Editing a minibinder against a CpXC domain-containing protein

The target is a CpXC domain-containing protein from Phytohabitans suffuscus, possibly a single domain of it: MTAEFGCTRCYGEDAAAALAHFRGGGFAHDHAIVRDSHFQVSLHHCTACGQRFVMIFTEFVAMSGDGGDPQYYDVVPVTADEAAQVRVKGGQVDKHYLEFLGSLGAGRRRLSSDWPGGGPGRHSWRVGTFHVVEGY

The starting design is a minibinder of 77 residues: GRRIPVEARVKPDGSVEFLDAPDVKDPEILRLMEQILQRFYREGELRPGMLVPMQDAEGNQYFVFVDVERRHRSSSQ

The two are predicted to dock like this:
């Protein structure tokens, strides 16, 4: 159950609409924590309601070469305290940091945007702790 | 998805040695990995101890841990 985070624009039932809000300037960028071209962690907030989110991006190397590199985004609602922890712990990107990021999914849904290459993206709400893959 | 670990070493001449790949059964996958690692090495993209996440056409995900052998500049004899 996800009623305690966000608003109908940033956290409504339709994942594609929430993604469109995110991509369309409905989230303000607050901090870049990790800025690797293939692995990114950044903090944002919904401009309509102020709900904070962490965005986690990982790019894989495509072995086939034909469809472009697979890209995966996770946008997870966070409290102010969790956002501060995302910043502070991000001083060292290690196994513990990746586990911490994945733990933010516990008891809440996150926006998952999967672009496996060679086709349209798939967007869904997913619930629970997840594994964060560090890109290269 | 499936997560398949691989350990590889890239030598100074650019050759690739697979140190541990027990769950990779198809030698074509190893050849593709080798080609990618060699390209990254030539382009200066590899760091020692780097994780390179790769994905094949079937969606299998491989996590390639790379040891890069380089000569120490300050230790040259």
């Amino acid at each position: 159950m996800t009623a305690e985070f966000g608003c109908t624009r940033c956290y409504g039932e339709d994942a594609a609409a929430a993604l469109a809000h995110f991509r369309g300037g409905g989230f303000a960028h607050d901090h870049a924590i990790v800025r690797d071209s293939h692995f990114q962690v950044s903090l944002h907030h919904c401009t309509a309601c102020g709900q904070r989110f962490v965005m986690i991006f990982t790019e894989f190397v495509a072995m086939s070469g034909d469809g472009g590199d697979p890209q995966y985004y996770d946008v997870v609602p966070v409290t102010a305290d969790e956002a501060a922890q995302v910043r502070v712990k991000g001083g060292q990107v290690d196994k513990h940091y990746l586990e911490f990021l994945g733990s933010l999914g516990a008891g809440r849904r996150r926006l998952s945007s999967d672009w496996p290459g060679g086709g349209p993206g798939r967007h869904s709400w997913r619930v629970g702790t997840f594994h964060v893959v560090e890109g290269y | 998805g499936r997560r398949i670990p691989v350990e590889a070493r890239v030598k100074p001449d650019g050759s690739v040695e697979f140190l541990d790949a027990p769950d990779v059964k198809d030698p074509e996958i190893l050849r593709l990995m080798e080609q990618i690692l060699q390209r990254f090495y030539r382009e200066g993209e590899l760091r020692p101890g780097m994780l390179v996440p790769m994905q094949d056409a079937e969606g299998n995900q491989y996590f390639v841990f790379v040891d890069v052998e380089r000569r120490h500049r300050s230790s040259s004899q």

The site centres on a target strand that carries F60 and V61 and runs into a loop at M63. The binder's third strand lies alongside it, with backbone hydrogen bonds from P53 to target V61 and from Q55 to target V61 and M63. Binder I29, L32, M33 and I36 on the first helix, together with M54 and Y62 on the sheet, gather around target M63. Nearby, binder P53, Q55, Q61 and F63 lie against target F60, and the interface extends to the target's tail at V133, G135 and Y136.

All structures and outcomes here come from computation, and none has been confirmed by experiment. Each variant is compared with the parent, meaning the best design up to that point.

Q55N is predicted to bind worse than the starting design. Asparagine keeps the amide of glutamine on a side chain one carbon shorter. It retains the backbone pairing with target V61 and M63, the contacts with F60 and P70 and the hydrogen bond to Y72, and it adds a hydrogen bond to the backbone of target P116. Elsewhere, binder L51 and F63 gain contacts while D56 loses touch with target M63. These small changes do not explain the drop, and the starting design remains the parent.

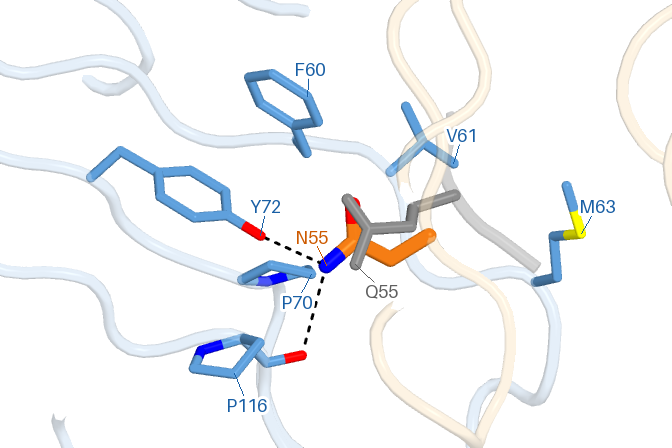
Q55N, with the old side chain in gray, the new one in orange, and target F60, V61, M63, P70, Y72 and P116 in blue. Here and below, any dashes link polar atoms that lie close in one sampled model; the text follows the consensus of the predictions, so the two can differ.

Q55R also ranks lower. The long, positively charged arginine reaches target P116 and forms a salt bridge with D114. It keeps the backbone pairing and the hydrogen bond to Y72 but leaves F60. That loss cannot account for both results at this position, since asparagine stays on F60 and still falls behind. Each replacement adds a polar interaction without helping, so glutamine stays.

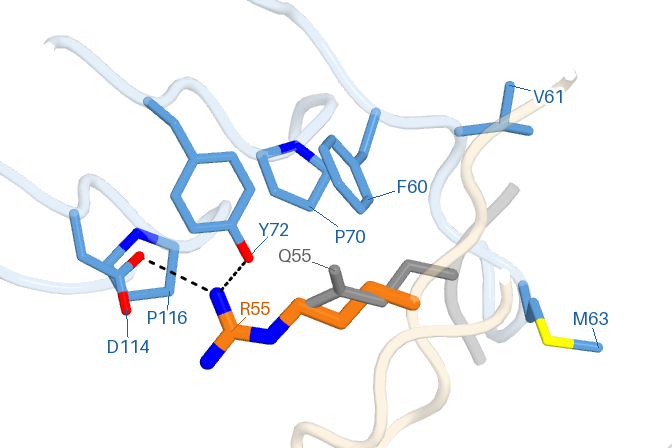
Q55R among target F60, V61, M63, P70, Y72, D114 and P116.

With Q61S, predicted binding is much weaker. Binder Q61 sits on the fourth strand and rests against the ring of target F60. Serine is probably too short to cover that ring, although the variant has no reliable placement on the target in which to check this. The edit is dropped.

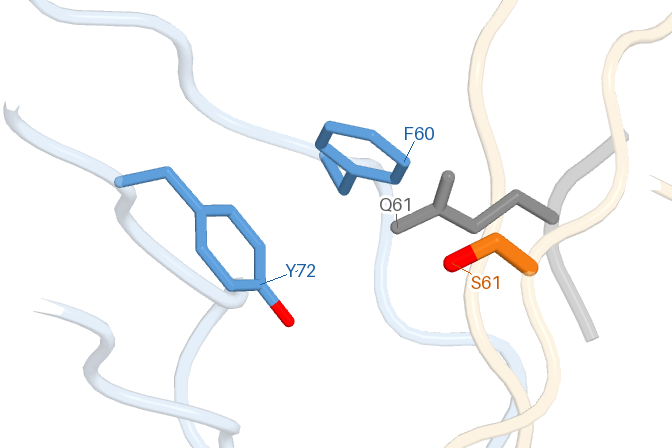
Position 61 of the binder in Q61S, with target F60 and Y72.

M54E is predicted to bind far worse. Binder M54 lies between the two residues that pair with the target's backbone, and its side chain belongs to the largely nonpolar cluster around target M63. Glutamate would bring a charge into that cluster, where giving up its surrounding water is likely to be costly. The model cannot dock this variant with any certainty, and methionine is retained.

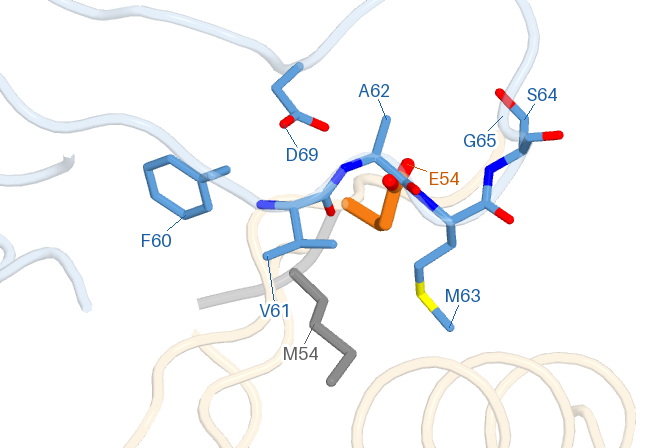
M54E laid onto the parent's pose, beside the target stretch from F60 to G65 and D69.

L32Y reduces predicted binding. On the first helix, binder L32 sits snugly against target M63, whereas tyrosine only grazes it. A larger side chain need not give more contact: the flat ring and its hydroxyl probably fit this spot less well than a compact aliphatic group. The parent is unchanged.

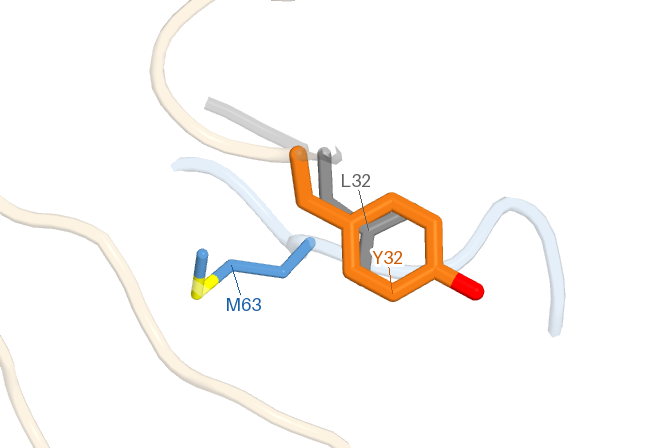
L32Y next to target M63.

Q61N ranks below the parent. Like serine, asparagine leaves the binder without a dependable pose, though the penalty is smaller. Keeping the amide is therefore not enough to replace glutamine's contact with target F60. Both results suggest that reach matters at this position, and the edit is set aside.

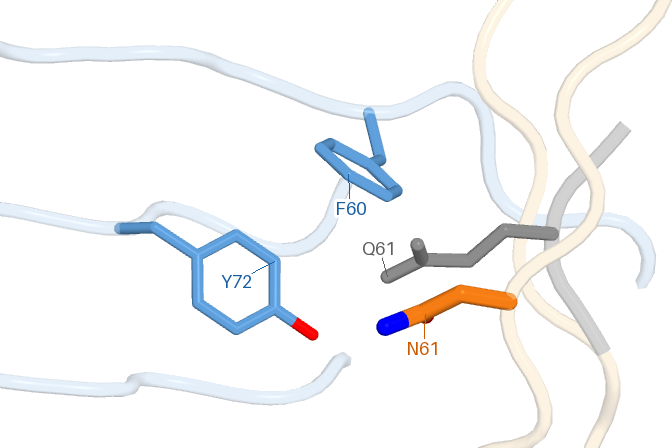
Q61N shown with target F60 and Y72.

F63L is predicted to bind better. On the fourth strand, binder F63 touches target F60 and V133. Leucine keeps only the V133 contact, and binder R3, near the N-terminus, now meets V133 as well. The smaller hydrophobic side chain may leave room for neighbouring groups to settle, but the contacts alone do not establish why it helps. This variant becomes the parent.

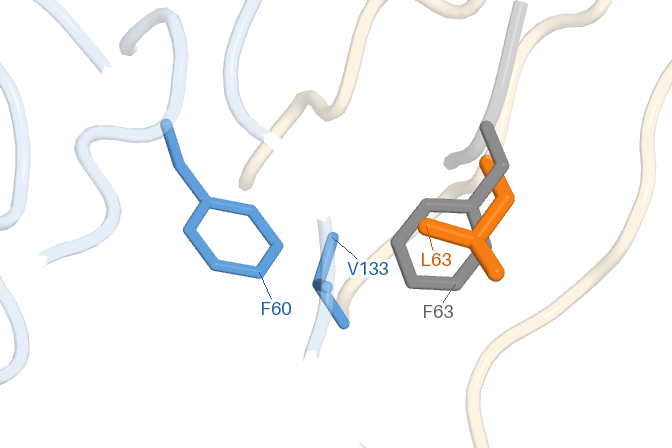
F63L with target F60 and V133.

Adding Q61R makes predicted binding much stronger. In the F63L parent, Q61 touches target F60 and hydrogen-bonds to Y72. Arginine keeps both interactions and also lies against Y72. Its long carbon chain and flat, charged tip are well suited to aromatic rings, and its success fits the inference from serine and asparagine that this position needs length.

The binder also moves on the target, so the gain may extend beyond the edited side chain. Binder R3 picks up target F60 and E134, and binder F40 reaches target H38. In exchange, binder F40 and M50 leave target Y136, and P53 leaves V133. F63L+Q61R is now the parent.

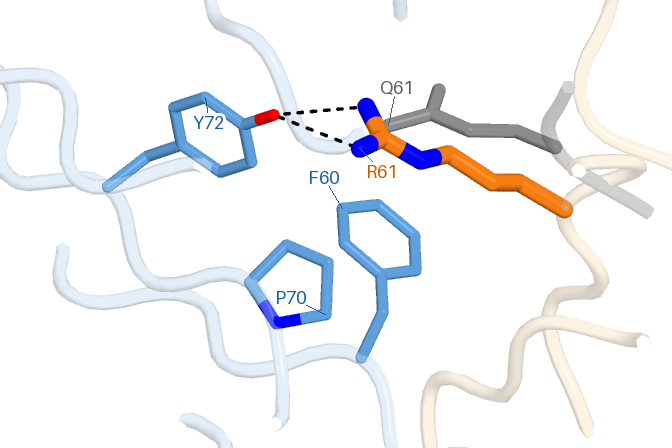
Q61R with target F60, P70 and Y72.

F65H is far less likely to bind, by the model. In the current parent, binder F65 on the fourth strand fits against target V93, D94, K95 and L98, where a loop enters a helix. Histidine is smaller and more polar, and makes only glancing contact with V93. Binder L51 loses V93 too, and R3 gives up V133 and its hydrogen bond to the backbone of target H131, turning toward Y136. A ring alone seems insufficient for this patch, and phenylalanine stays.

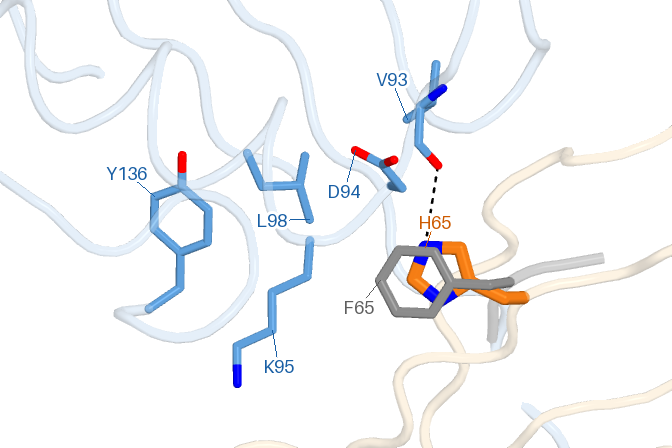
F65H with target V93, D94, K95, L98 and Y136.

Predicted binding also falls steeply with F65V. Valine is hydrophobic but short, and it holds no lasting contact with the target. Again binder L51 comes off target V93 and R3 loses its hydrogen bond to H131. Taken together, the two variants suggest that position 65 needs both size and nonpolar character, and that it helps hold other parts of the interface in place. The edit is not kept.

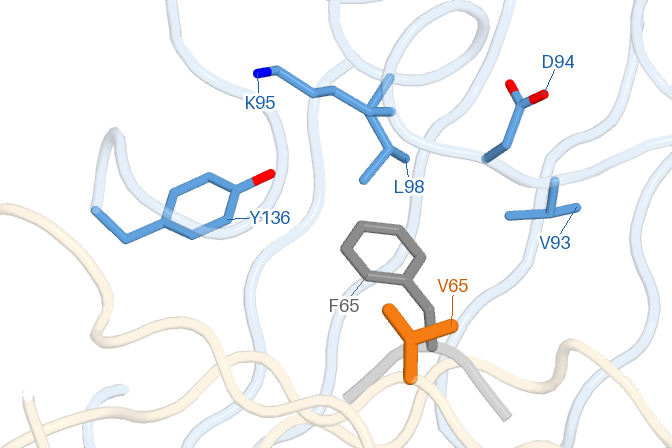
F65V with target V93, D94, K95, L98 and Y136.

M50N ranks far lower than the parent. Binder M50, on the third strand, lies against target D36 in the parent's pose. Asparagine instead touches and hydrogen-bonds to target Y136, and the binder shifts so that F40, E45 and V52 engage Y136 too. Meanwhile binder R3 loses target F60, V133 and E134. The new contacts apparently do not make up for the arrangement they replace, so methionine stays.

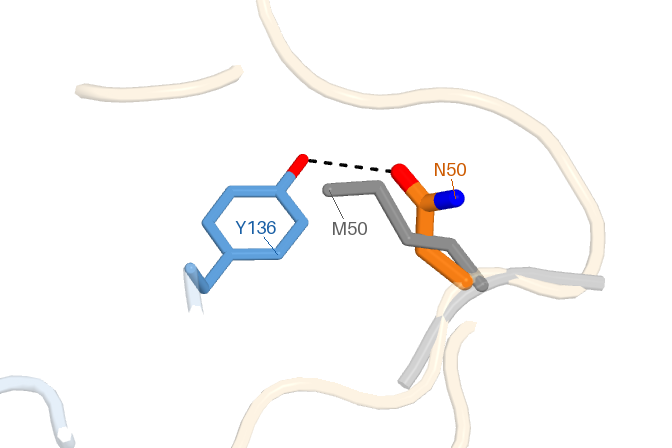
M50N and target Y136, with the parent laid onto the variant's pose.

M50Y is likewise predicted to bind much worse. Tyrosine leaves target D36 and just brushes E134 and Y136. The pose shifts again, bringing binder F40, E45 and R47 to Y136, while R3 loses the same partners as before. Because a small amide and a large ring have similar effects, methionine's flexible, nonpolar chain may be what supports the parent's orientation. This edit is discarded too.

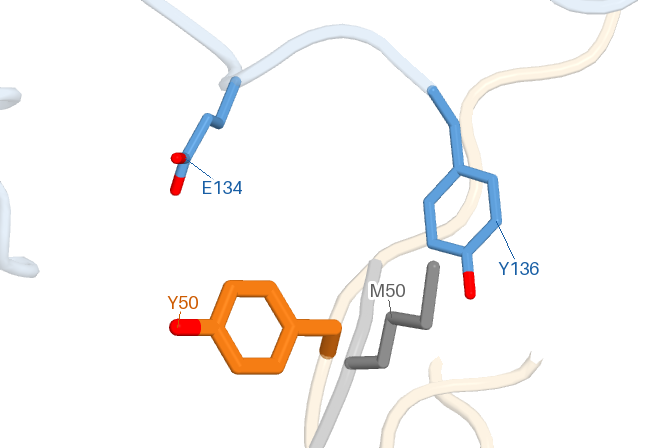
M50Y near target E134 and Y136, with the parent laid onto the variant's pose.

D56E greatly reduces predicted binding. The edit preserves the negative charge and adds a single carbon, and both side chains make only marginal contact with target M63, so the local contacts offer no explanation. The pose does change, undoing much of the rearrangement that came with Q61R. Binder F40 and M50 return to target Y136 and P53 to V133, while R3 loses F60 and E134 and F40 loses H38. Aspartate may matter through the shape it gives the binder, and it is retained.

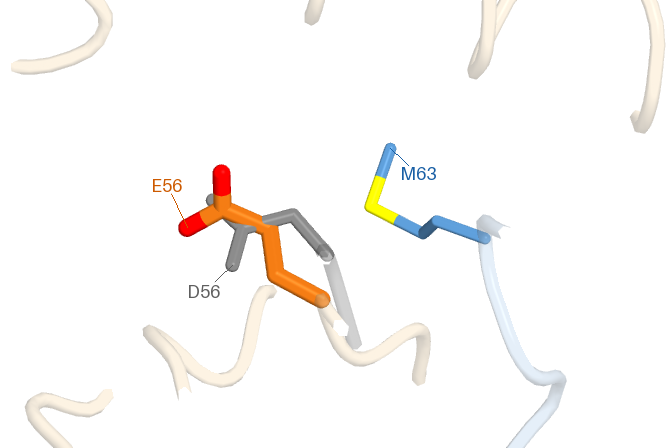
D56E beside target M63, with the parent laid onto the variant's pose.

With R2N, predicted binding is essentially unchanged. Binder R2, in the N-terminal loop, rests on target G135, while asparagine only skims E134 and G135. Elsewhere, binder M50 and L51 gain contacts with target H38, R3 gains Y136, and P53 loses E59. Arginine's length and charge seem dispensable here, but with no clear gain the parent stays as it is.

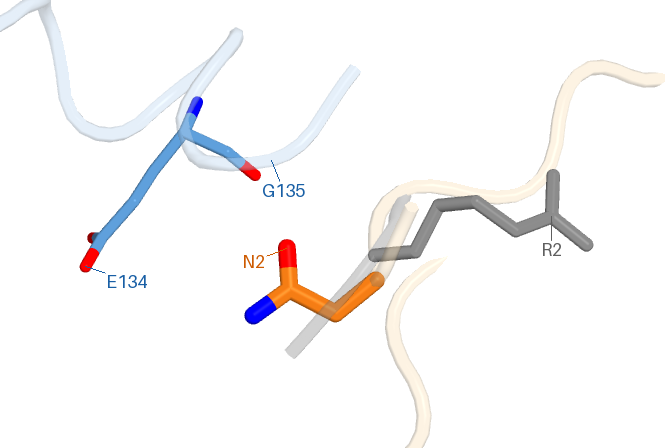
R2N near target E134 and G135.

L32I ranks about level with the parent. Isoleucine has the same size and nonpolar character as leucine, and it maintains the contact with target M63 that tyrosine largely lost. This supports the idea that the position suits a compact aliphatic side chain, with some freedom in where it branches. Leucine is kept.

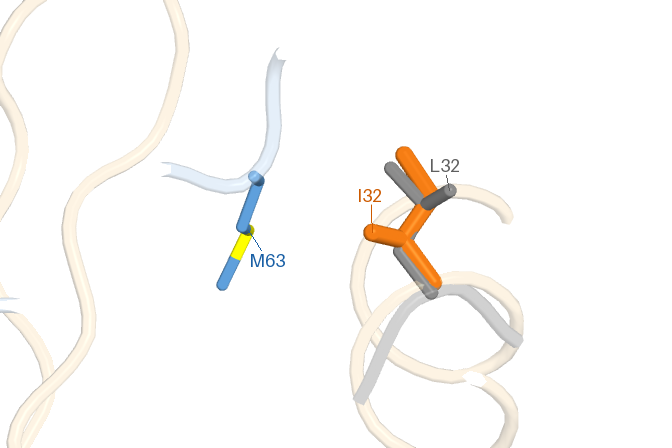
L32I next to target M63.

M54Y makes predicted binding far weaker. The parent's methionine contacts target M63, but with tyrosine the model finds no trustworthy arrangement of the complex. Tyrosine is uncharged, so charge alone cannot explain both this result and M54E. A likelier reading is that the cluster needs a slim, flexible, nonpolar side chain, which neither replacement supplies. The edit is not carried forward.

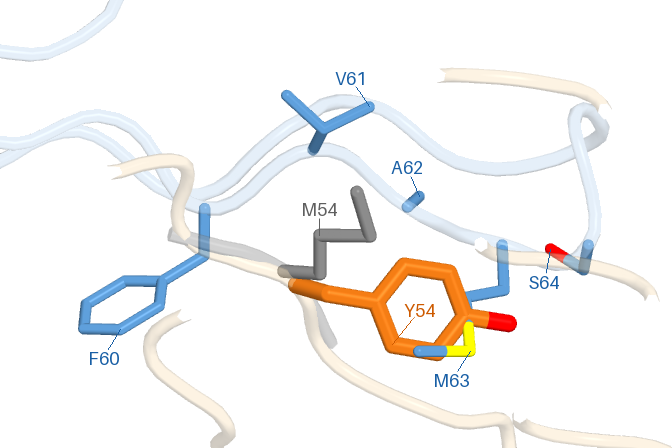
M54Y laid onto the parent's pose, beside target F60, V61, A62, M63 and S64.

The best design overall is F63L+Q61R, which has a confidently modelled interface and is predicted to bind far better than the starting design: GRRIPVEARVKPDGSVEFLDAPDVKDPEILRLMEQILQRFYREGELRPGMLVPMQDAEGNRYLVFVDVERRHRSSSQ

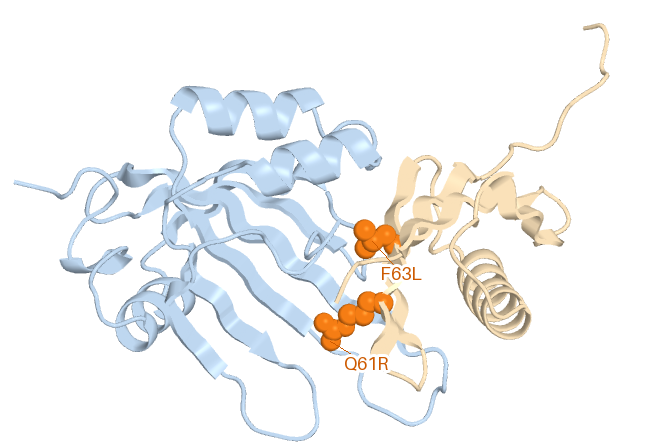
The whole final complex, with the target in pale blue, the binder in pale orange and the side chains that differ from the start as orange spheres.

The predictions favor a binder that pairs its strand with the backbone of target V61 and M63, as P53 and Q55 do, and surrounds the M63 side chain with nonpolar residues. In that cluster they favor methionine at binder position 54 and leucine or isoleucine at 32, and disfavor tyrosine at either position or glutamate at 54. Glutamine is preferred at 55, even over residues that add a hydrogen bond or salt bridge.

For target F60 and Y72, the model favors a long side chain at binder position 61, with arginine the best of those tried and short polar residues to be avoided. Leucine is preferred to phenylalanine at 63. The patch formed by target V93, D94, K95 and L98 calls for a large nonpolar residue at 65, where phenylalanine is predicted to do much better than histidine or valine.

Binder M50 and D56 are best left alone, since replacing them shifts the pose and sharply lowers predicted binding. The favored pose keeps binder R3 against target F60, V133 and E134, though R3 itself is never edited, whereas neighbouring position 2 accepts asparagine. Across this site, the predictions favor preserving that overall fit above collecting extra contacts, particularly those with target Y136 that come at the expense of R3.